User: A tryptophan on a helix, a turn away from an arginine, marks this site on a phage-related protein from Gammaproteobacteria.

The target's sequence: MTIKLAPLEFSGHPGPIKLFNVTPLSWKIFKCFSDEHPESNFHDDIKELPASEKSKARTLFWTLGQKCESGTPLVDMYHGDLLHQACEYSYTNQKGGHVVDKIWRIRQGDLRLYFIYLSDKRIALLHLWEKRQDKLSSSEENKLQKLAEAVAKSEDNP

The starting 65-residue minibinder: SEADREQAAREILAANGLPGAEFFIDEDPEGYVWVIAKKDHGFYIFRYPKAEFDRRVREVRRRRQ

The predicted pose of the binder on its target:
């Protein structure tokens, strides 16, 4: 199964703004998809939330978009309670080397957005979950790790 | 009306390269209107001051009359 990346873009006030204002220095934000699940999207996840959780989701994505413009490492722009490592994942790269890297998490209230860094100033968003427990279950961790491995492997062969 | 709001959002999206995008409109108490959209696996967030969005809605309404 090959994981593909689709853009995640922002536009806003004041006045007409193009779909995005990303520069070569900015973090470029993507979502994951595969041909088997073409209709999956954070839009659908947000739409199904209660109103109070929609507000938190809007804030979570909008703030991420703003902080990505400068290209500064995100860990330097969030409080550690809001952004930190959630777990690790590993894969075998194209050269046969074992790579271990981090899956990161951003919190807004009970919402958690999980992501990984990729090369070329890219961020791949994995999942948006509403968490009722503070830590990942083994099932949740495995789901994140499998997706992260698939994304990292797919992008290792451009 | 909600139809007018949806048409305003459609026009905003089309002007920003997203004609025919699937979307929903959300409003917050801080005075912003959000248009949350998807097209071709992409995910798009637009935020407008309510006054600016309502002006576009009024323009839509005038054209329908």
């Amino acid at each position: 199964m090959t994981i593909k990346l689709a853009p995640l873009e922002f536009s806003g006030h004041p006045g007409p703004i193009k779909l995005f204002n990303v520069t070569p220095l900015s973090w470029k934000i993507f979502k994951c998809f595969s041909d088997e699940h073409p209709e999956s999207n954070f839009h659908d996840d947000i739409k199904e939330l209660p109103a109070s959780e929609k507000s938190k989701a809007r804030t979570l994505f909008w703030t991420l978009g703003q902080k990505c413009e400068s290209g500064t490492p995100l860990v330097d722009m969030y409080h550690g309670d809001l952004l930190h490592q959630a777990c690790e994942y590993s894969y075998t790269n194209q050269k046969g080397g074992h790579v271990v890297d981090k899956i990161w998490r951003i919190r807004q209230g009970d919402l958690r957005l999980y992501f990984i860094y990729l090369s070329d100033k890219r961020i791949a968003l994995l999942h948006l979950w509403e968490k009722r427990q503070d830590k990942l279950s083994s099932s949740e961790e495995n789901k994140l790790q499998k997706l992260a491995e698939a994304v990292a492997k797919s992008e290792d062969n451009p | 009306s909600e139809a007018d709001r949806e048409q305003a959002a459609r026009e905003i999206l089309a002007a920003n390269g997203l004609p025919g995008a699937e979307f929903f409109i959300d409003e917050d108490p801080e005075g912003y209107v959000w248009v949350i959209a998807k097209k071709d696996h992409g995910f798009y967030i637009f935020r407008y001051p309510k006054a600016e969005f309502d002006r576009r809605v009024r323009e839509v309404r005038r054209r329908r009359q």

How do they meet?

Advisor: The binder's third strand pairs with the target's strand around Glu9 and Ser11, while its sheet covers the helical surface from His43 to Trp62. All structures and binding outcomes here are computed, not measured. Each round tests replacements in the binder against the working design, the best one so far.

User: With Glu22 to Ser and Ile36 to Pro, is the binder going to bind worse?

Advisor: Yes, far worse in the prediction, with no reliable placement on the target. Glu22 sits near the target's like-charged Asp44, and Ile36 rests against its His43. Proline lacks a backbone NH and may disrupt the second strand, though neither replacement is tested alone.

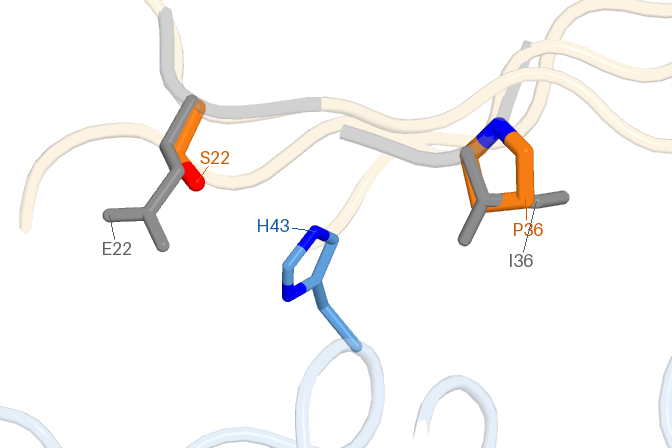
Ile36 to Pro and Glu22 to Ser on the earlier pose, with old side chains gray, new ones orange and the target's His43 blue. In every panel, a dashed line is a polar contact in that particular model; the text follows the consensus of the predictions, so the two can differ.

User: Does Trp34 to Gln reduce binding?

Advisor: Yes, predicted binding falls sharply, and the model cannot settle on a complex. Trp34, on the second strand, lies against the target's Arg58 and Trp62. Its broad ring suits both an arginine and another aromatic, and glutamine probably covers them poorly.

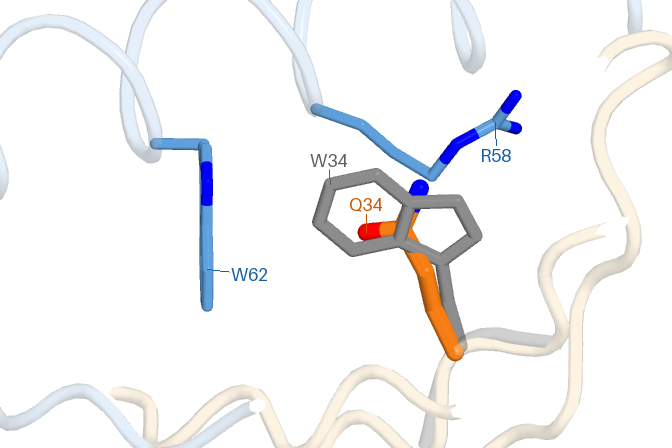
Trp34 to Gln on the earlier pose, beside the target's Arg58 and Trp62.

User: Does Asp40 to Ile make a better or a worse binder?

Advisor: A much worse one, as modelled, with no dependable pose. This loop residue has no lasting target contact, so the contacts don't explain it. A branched, nonpolar side chain may disfavor the turn.

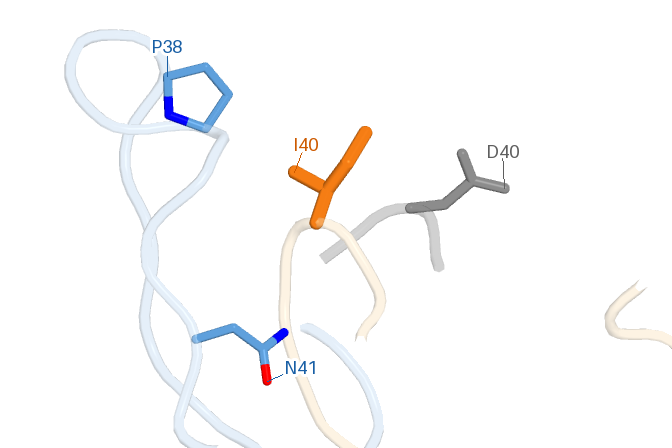
Asp40 to Ile on the earlier pose, near the target's Pro38 and Asn41.

User: Phe24 to Leu with Lys38 to Glu: gain, loss or wash?

Advisor: A large predicted loss, leaving the binding mode uncertain. Phe24, on the first strand, covers the target's His43, Ile46, Lys47 and Lys54, while Lys38, on the second, forms a salt bridge with its Asp44. A smaller side chain, a reversed charge or both could be responsible.

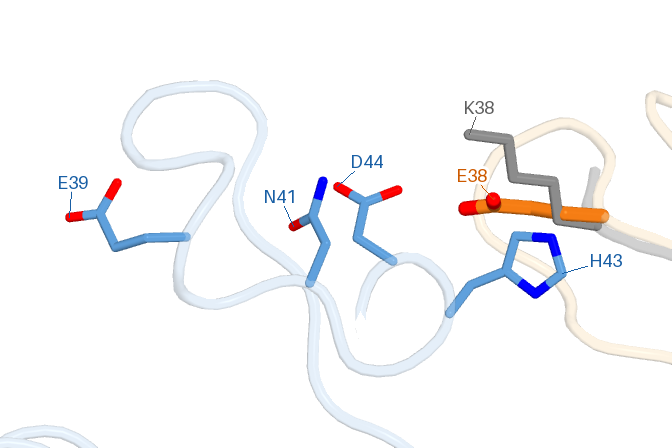
Lys38 to Glu, with the target's Glu39, Asn41, His43 and Asp44.

User: Is the Asp26 to Leu variant going to bind worse?

Advisor: Yes, it is expected to be far worse, and no convincing complex emerges. Asp26, on the first strand, forms a salt bridge with the target's Arg58. Leucine cannot pair with that charge, which is the likely cost.

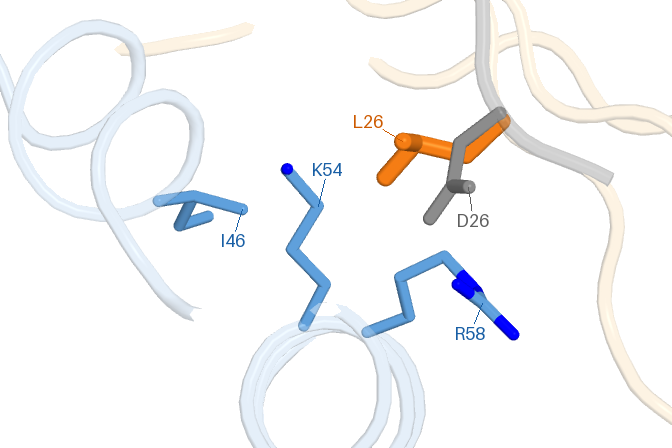
Asp26 to Leu on the earlier pose, near the target's Ile46, Lys54 and Arg58.

User: Do Phe43 to Leu and Arg47 to Lys reduce binding?

Advisor: No, they increase predicted binding, and both enter the working design. On the third strand, Leu43 keeps the backbone hydrogen bonds to the target's Pro7 and Glu9 and still touches Leu8 and His43, but gives up Phe42, Ile46 and Phe61. Lys47, like the arginine, pairs with the target's Ser11 and His13 and leans on Trp62. The binder's Ile36 also trades packing on His43 for a backbone hydrogen bond. The sheet may seat better, but neither replacement can be credited alone.

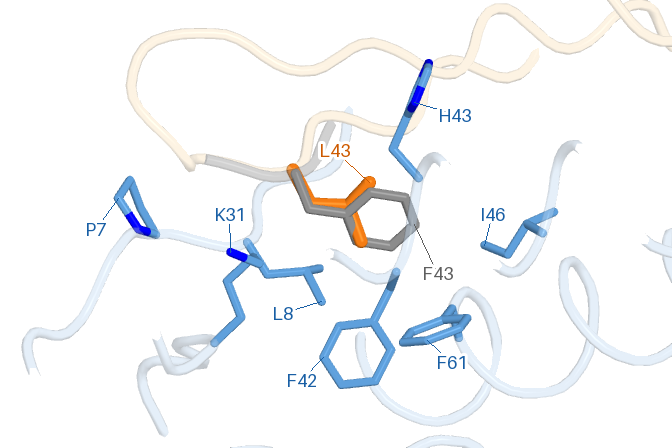
Phe43 to Leu, among the target's Pro7, Leu8, Phe42, His43, Ile46 and Phe61.

User: Better or worse with Tyr48 to Leu?

Advisor: Better, the model predicts, so Leu48 is carried forward. On the third strand, tyrosine touches only the target's His13, while leucine also reaches Pro14. The binder's first helix engages that loop too, with Ile12 against Pro14 and Asn16 hydrogen bonding to the backbone of Pro14 and Gly15. This seems to outweigh losing the Lys47 and Pro49 contacts with His13.

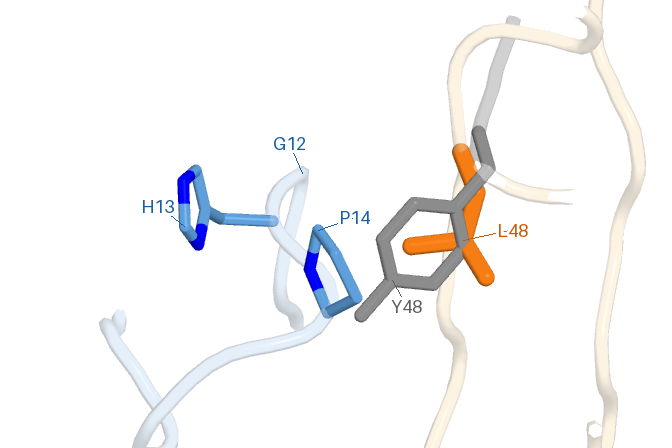
Tyr48 to Leu, beside the target's Gly12, His13 and Pro14.

User: Ile36 to Trp: gain, loss or wash?

Advisor: A predicted gain, and Trp36 joins the working design. It keeps the backbone hydrogen bond to the target's His43 and adds packing against Ile46, Ala57, Arg58 and Phe61. The large ring plausibly fills a mostly nonpolar hollow that isoleucine cannot reach, including surface Phe43 once covered. The binder's Asp26 and Asp28 also settle against Arg58.

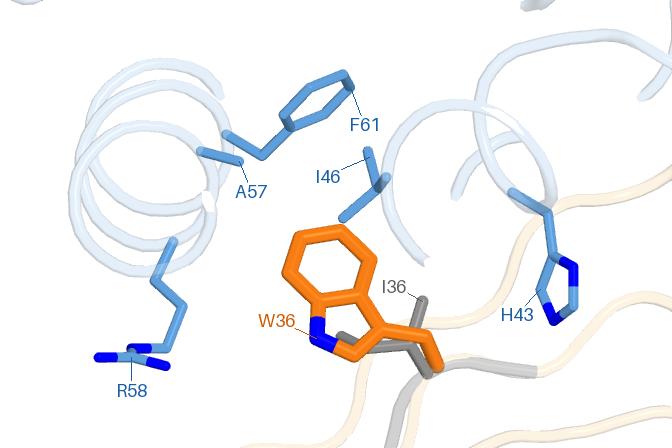
Ile36 to Trp, with the target's His43, Ile46, Ala57, Arg58 and Phe61.

User: Is the Trp34 to Asp variant going to bind worse?

Advisor: Yes, far worse by prediction, with no trustworthy pose. Aspartate could in principle pair with the target's Arg58, but it offers no ring to Arg58 or Trp62. Together with the glutamine result, this suggests the position needs broad packing.

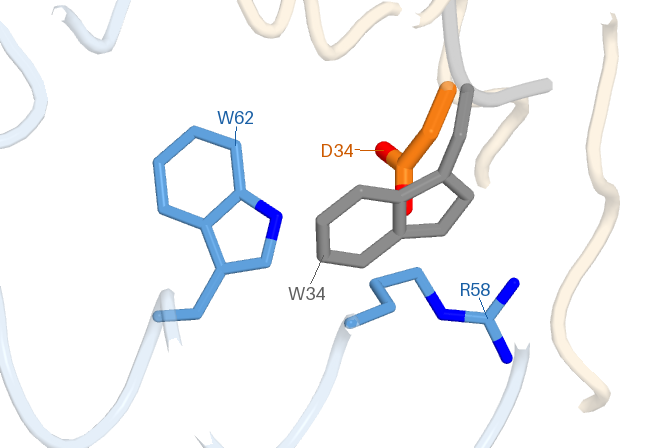
Trp34 to Asp, near the target's Arg58 and Trp62.

User: Does Ala15 to Lys reduce binding?

Advisor: No, predicted binding holds, and the working design is unchanged. Ala15, on the first helix, only grazes the target's Pro14 and Pro16. Lysine makes no lasting contact and probably points into solvent.

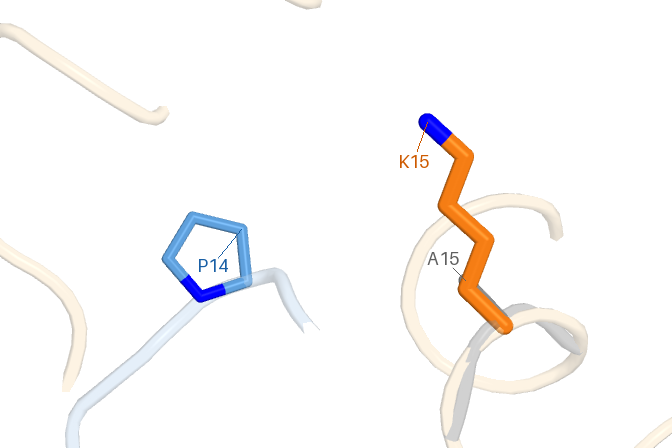
Ala15 to Lys, near the target's Pro14.

User: Do His41 to Asn and Leu48 to Tyr make a better or a worse binder?

Advisor: Neither; it is computed to be comparable, so the pair is not kept. In the loop, Asn41 retains histidine's backbone hydrogen bond to the target's Lys31 and its contact with Phe33. Tyr48 touches the target's Gly12 and His13, and several binder contacts with Pro14 vanish, while Tyr32 and Pro49 reach the target's Ile17. These exchanges may balance out.

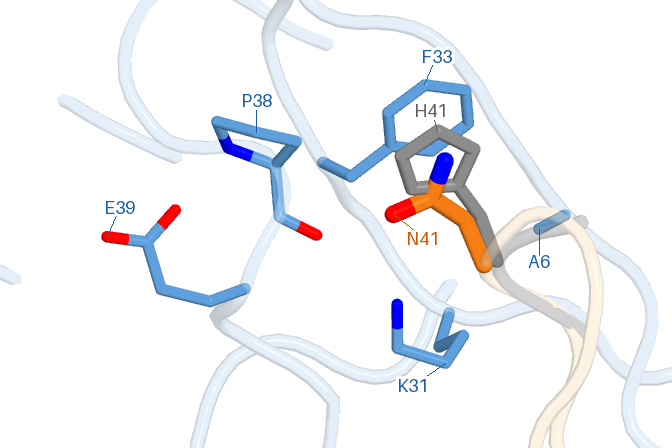
His41 to Asn, with the target's Lys31, Phe33 and Pro38.

User: Asp40 to Glu: gain, loss or wash?

Advisor: A predicted wash, so Asp40 stays. Either acid just brushes the target's Ala6. Given the earlier isoleucine result, this loop may prefer a polar or acidic residue for its own shape.

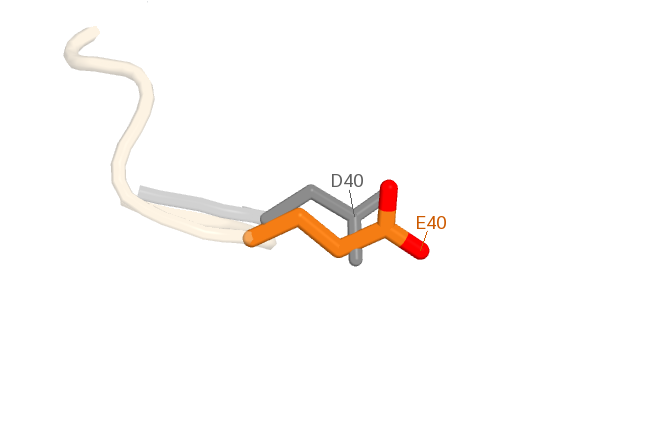
Asp40 to Glu, with no target residue close enough to draw.

User: Is the Arg10 to Ala variant going to bind worse?

Advisor: No, about equally in the model, and it is not adopted. Neither side chain at this first-helix position keeps contact with the target, so there is apparently little to lose.

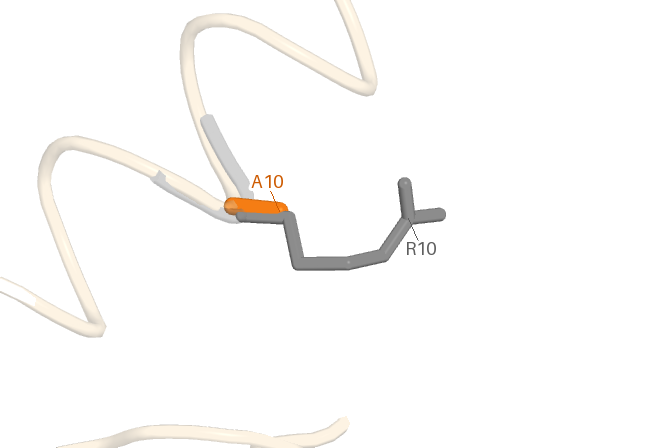
Arg10 to Ala, with no target residue near enough to show.

User: Do Asn16 to Ser and Pro29 to Trp reduce binding?

Advisor: No, expected binding holds, and the working design stands. Ser16 keeps the hydrogen bond to the target's Gly15 backbone and packs there, but drops the one to Pro14. In the loop, Pro29 skims the target's Arg58, whereas tryptophan finds no stable contact. The binder's Asp28 loses its salt bridge to Arg58, which suggests that bridge is dispensable here.

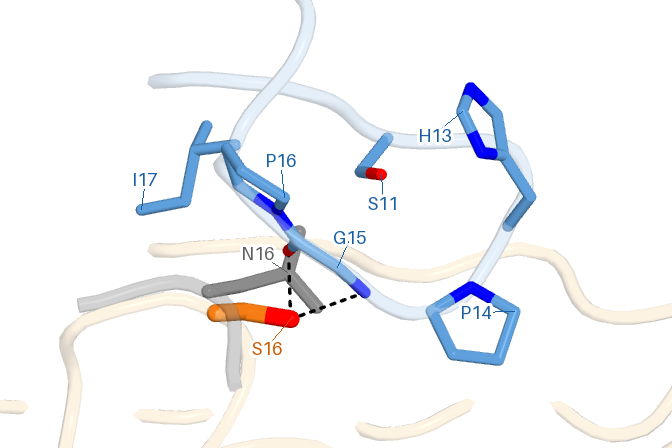
Asn16 to Ser, beside the target's His13, Pro14, Gly15 and Pro16.

User: Better or worse with Leu43 to Arg and Phe46 to Arg?

Advisor: Much worse, as predicted, with no clear docking position. Both lie on the pairing strand, Leu43 against the target's Leu8 and His43, and Phe46 against its Ser11. Arginines could bury charge or unsettle the strand, and their effects cannot be separated.

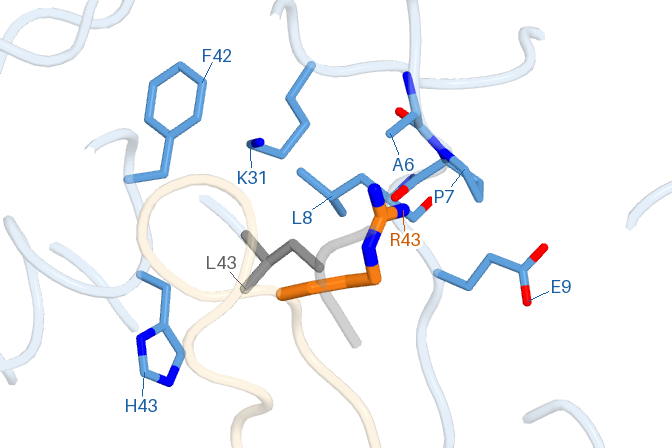
Leu43 to Arg on the earlier pose, near the target's Pro7, Leu8, Phe42 and His43.

User: Ala37 to Leu: gain, loss or wash?

Advisor: A predicted loss, so Ala37 stays. Either residue on this second strand hardly touches the target's His43, leaving no direct explanation. Elsewhere, the binder's Ile12, Asn16 and Arg56 release the target's Pro14, while Leu43 gains Phe42 and Phe46 gains Gly12. The extra bulk may shift the binder's own helices.

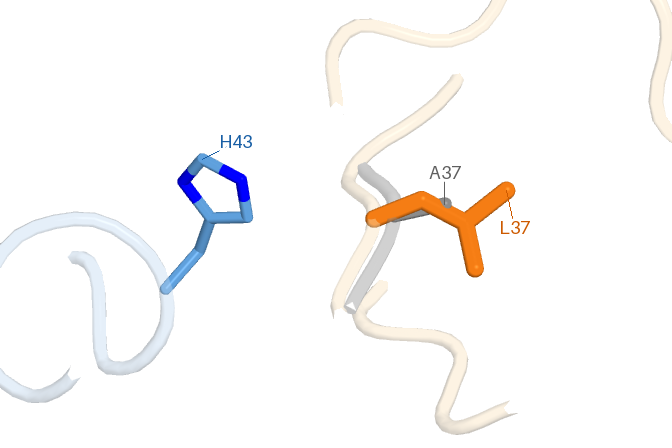
Ala37 to Leu, near the target's His43.

User: Is the variant with Lys38 to Glu alone going to bind worse?

Advisor: No, it is modelled as about equal, and Lys38 remains. Glutamate still touches the target's His43 and now sits unfavorably near Asp44, but a new salt bridge to Lys31 may compensate. That casts suspicion on Phe24 to Leu in the earlier pair, although the working design has changed since.

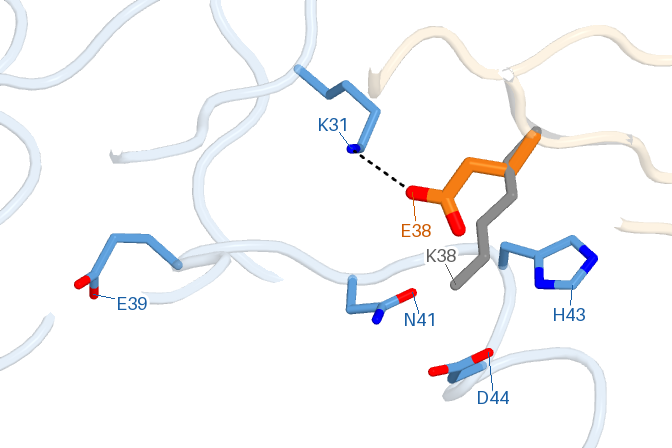
Lys38 to Glu, with the target's Lys31, His43 and Asp44.

User: Does Asp26 to Ser reduce binding?

Advisor: Yes, it reduces predicted binding, so Asp26 stays. Serine hydrogen bonds to the target's Arg58, as does the backbone of the binder's Glu27, but the salt bridges from both Asp26 and Asp28 disappear. As with leucine, a neutral side chain seems a poor substitute for the acid.

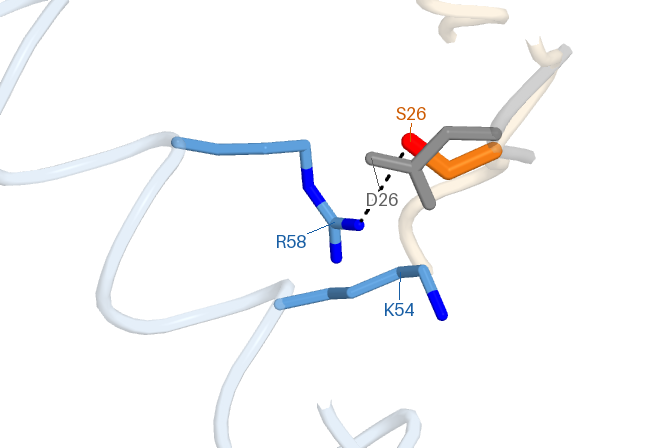
Asp26 to Ser, beside the target's Lys54 and Arg58.

User: Do Ala37 to Leu and His41 to Gly make a better or a worse binder?

Advisor: A worse one in the prediction, and neither is kept. Gly41 retains the backbone hydrogen bond to the target's Lys31 but loses Phe33. Leu37 still only skims His43, and the same contacts with the target's Pro14 go. Leucine alone already lowers predicted binding, so glycine's share is unclear.

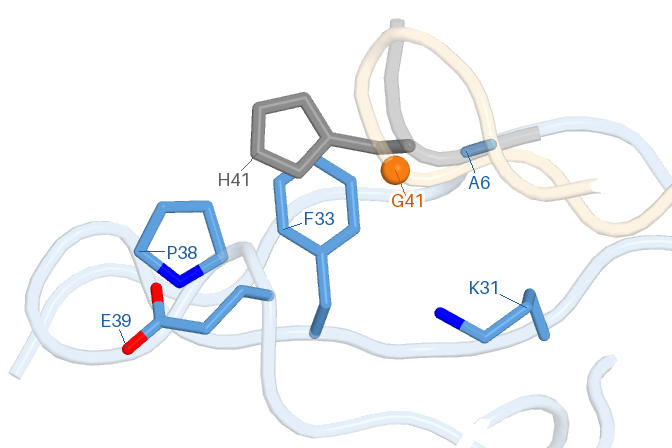
His41 to Gly, near the target's Lys31, Phe33 and Pro38.

User: Which design comes out best?

Advisor: The one carrying Ile36 to Trp, Phe43 to Leu, Arg47 to Lys and Tyr48 to Leu. It is predicted to bind far better than the start, with a confidently modelled interface.

Its sequence: SEADREQAAREILAANGLPGAEFFIDEDPEGYVWVWAKKDHGLYIFKLPKAEFDRRVREVRRRRQ

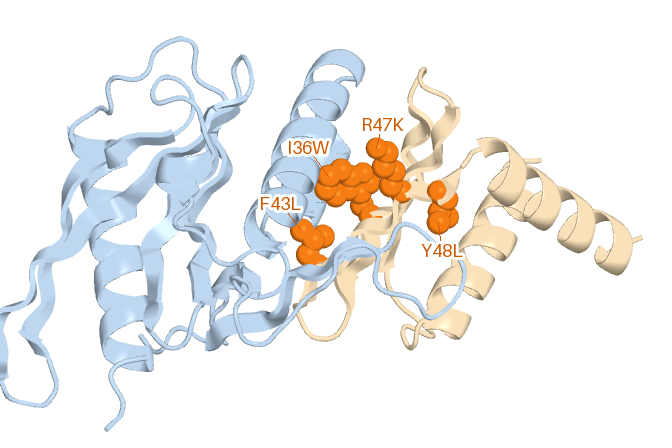
The final complex, with the target pale blue, the binder pale orange and side chains that differ from the start as orange spheres.

User: What does this target want from a binder?

Advisor: The predictions favor a strand whose backbone, at binder positions 43, 45 and 47, pairs with the target's Pro7, Glu9 and Ser11. Nonpolar side chains line it, with Leu43 on the target's Leu8 and Ile45 on its Phe10, Phe61 and Trp62.

Over the helices, they favor large aromatics: Trp34 against the target's Arg58 and Trp62, Trp36 between its Ile46 and Phe61, and probably Phe24 over its His43 and Ile46. The target's Arg58 also calls for an acid at binder position 26. Leucine at 48 suits the target's Pro14 loop, although tyrosine is comparable alongside Asn41. Binder positions 10, 15 and 38 look tolerant.

They disfavor smaller polar residues at 34, neutral ones at 26, added bulk at 37 and isoleucine at 40. Proline at 36 and arginines at 43 and 46 also look risky, though each is seen only in a paired replacement.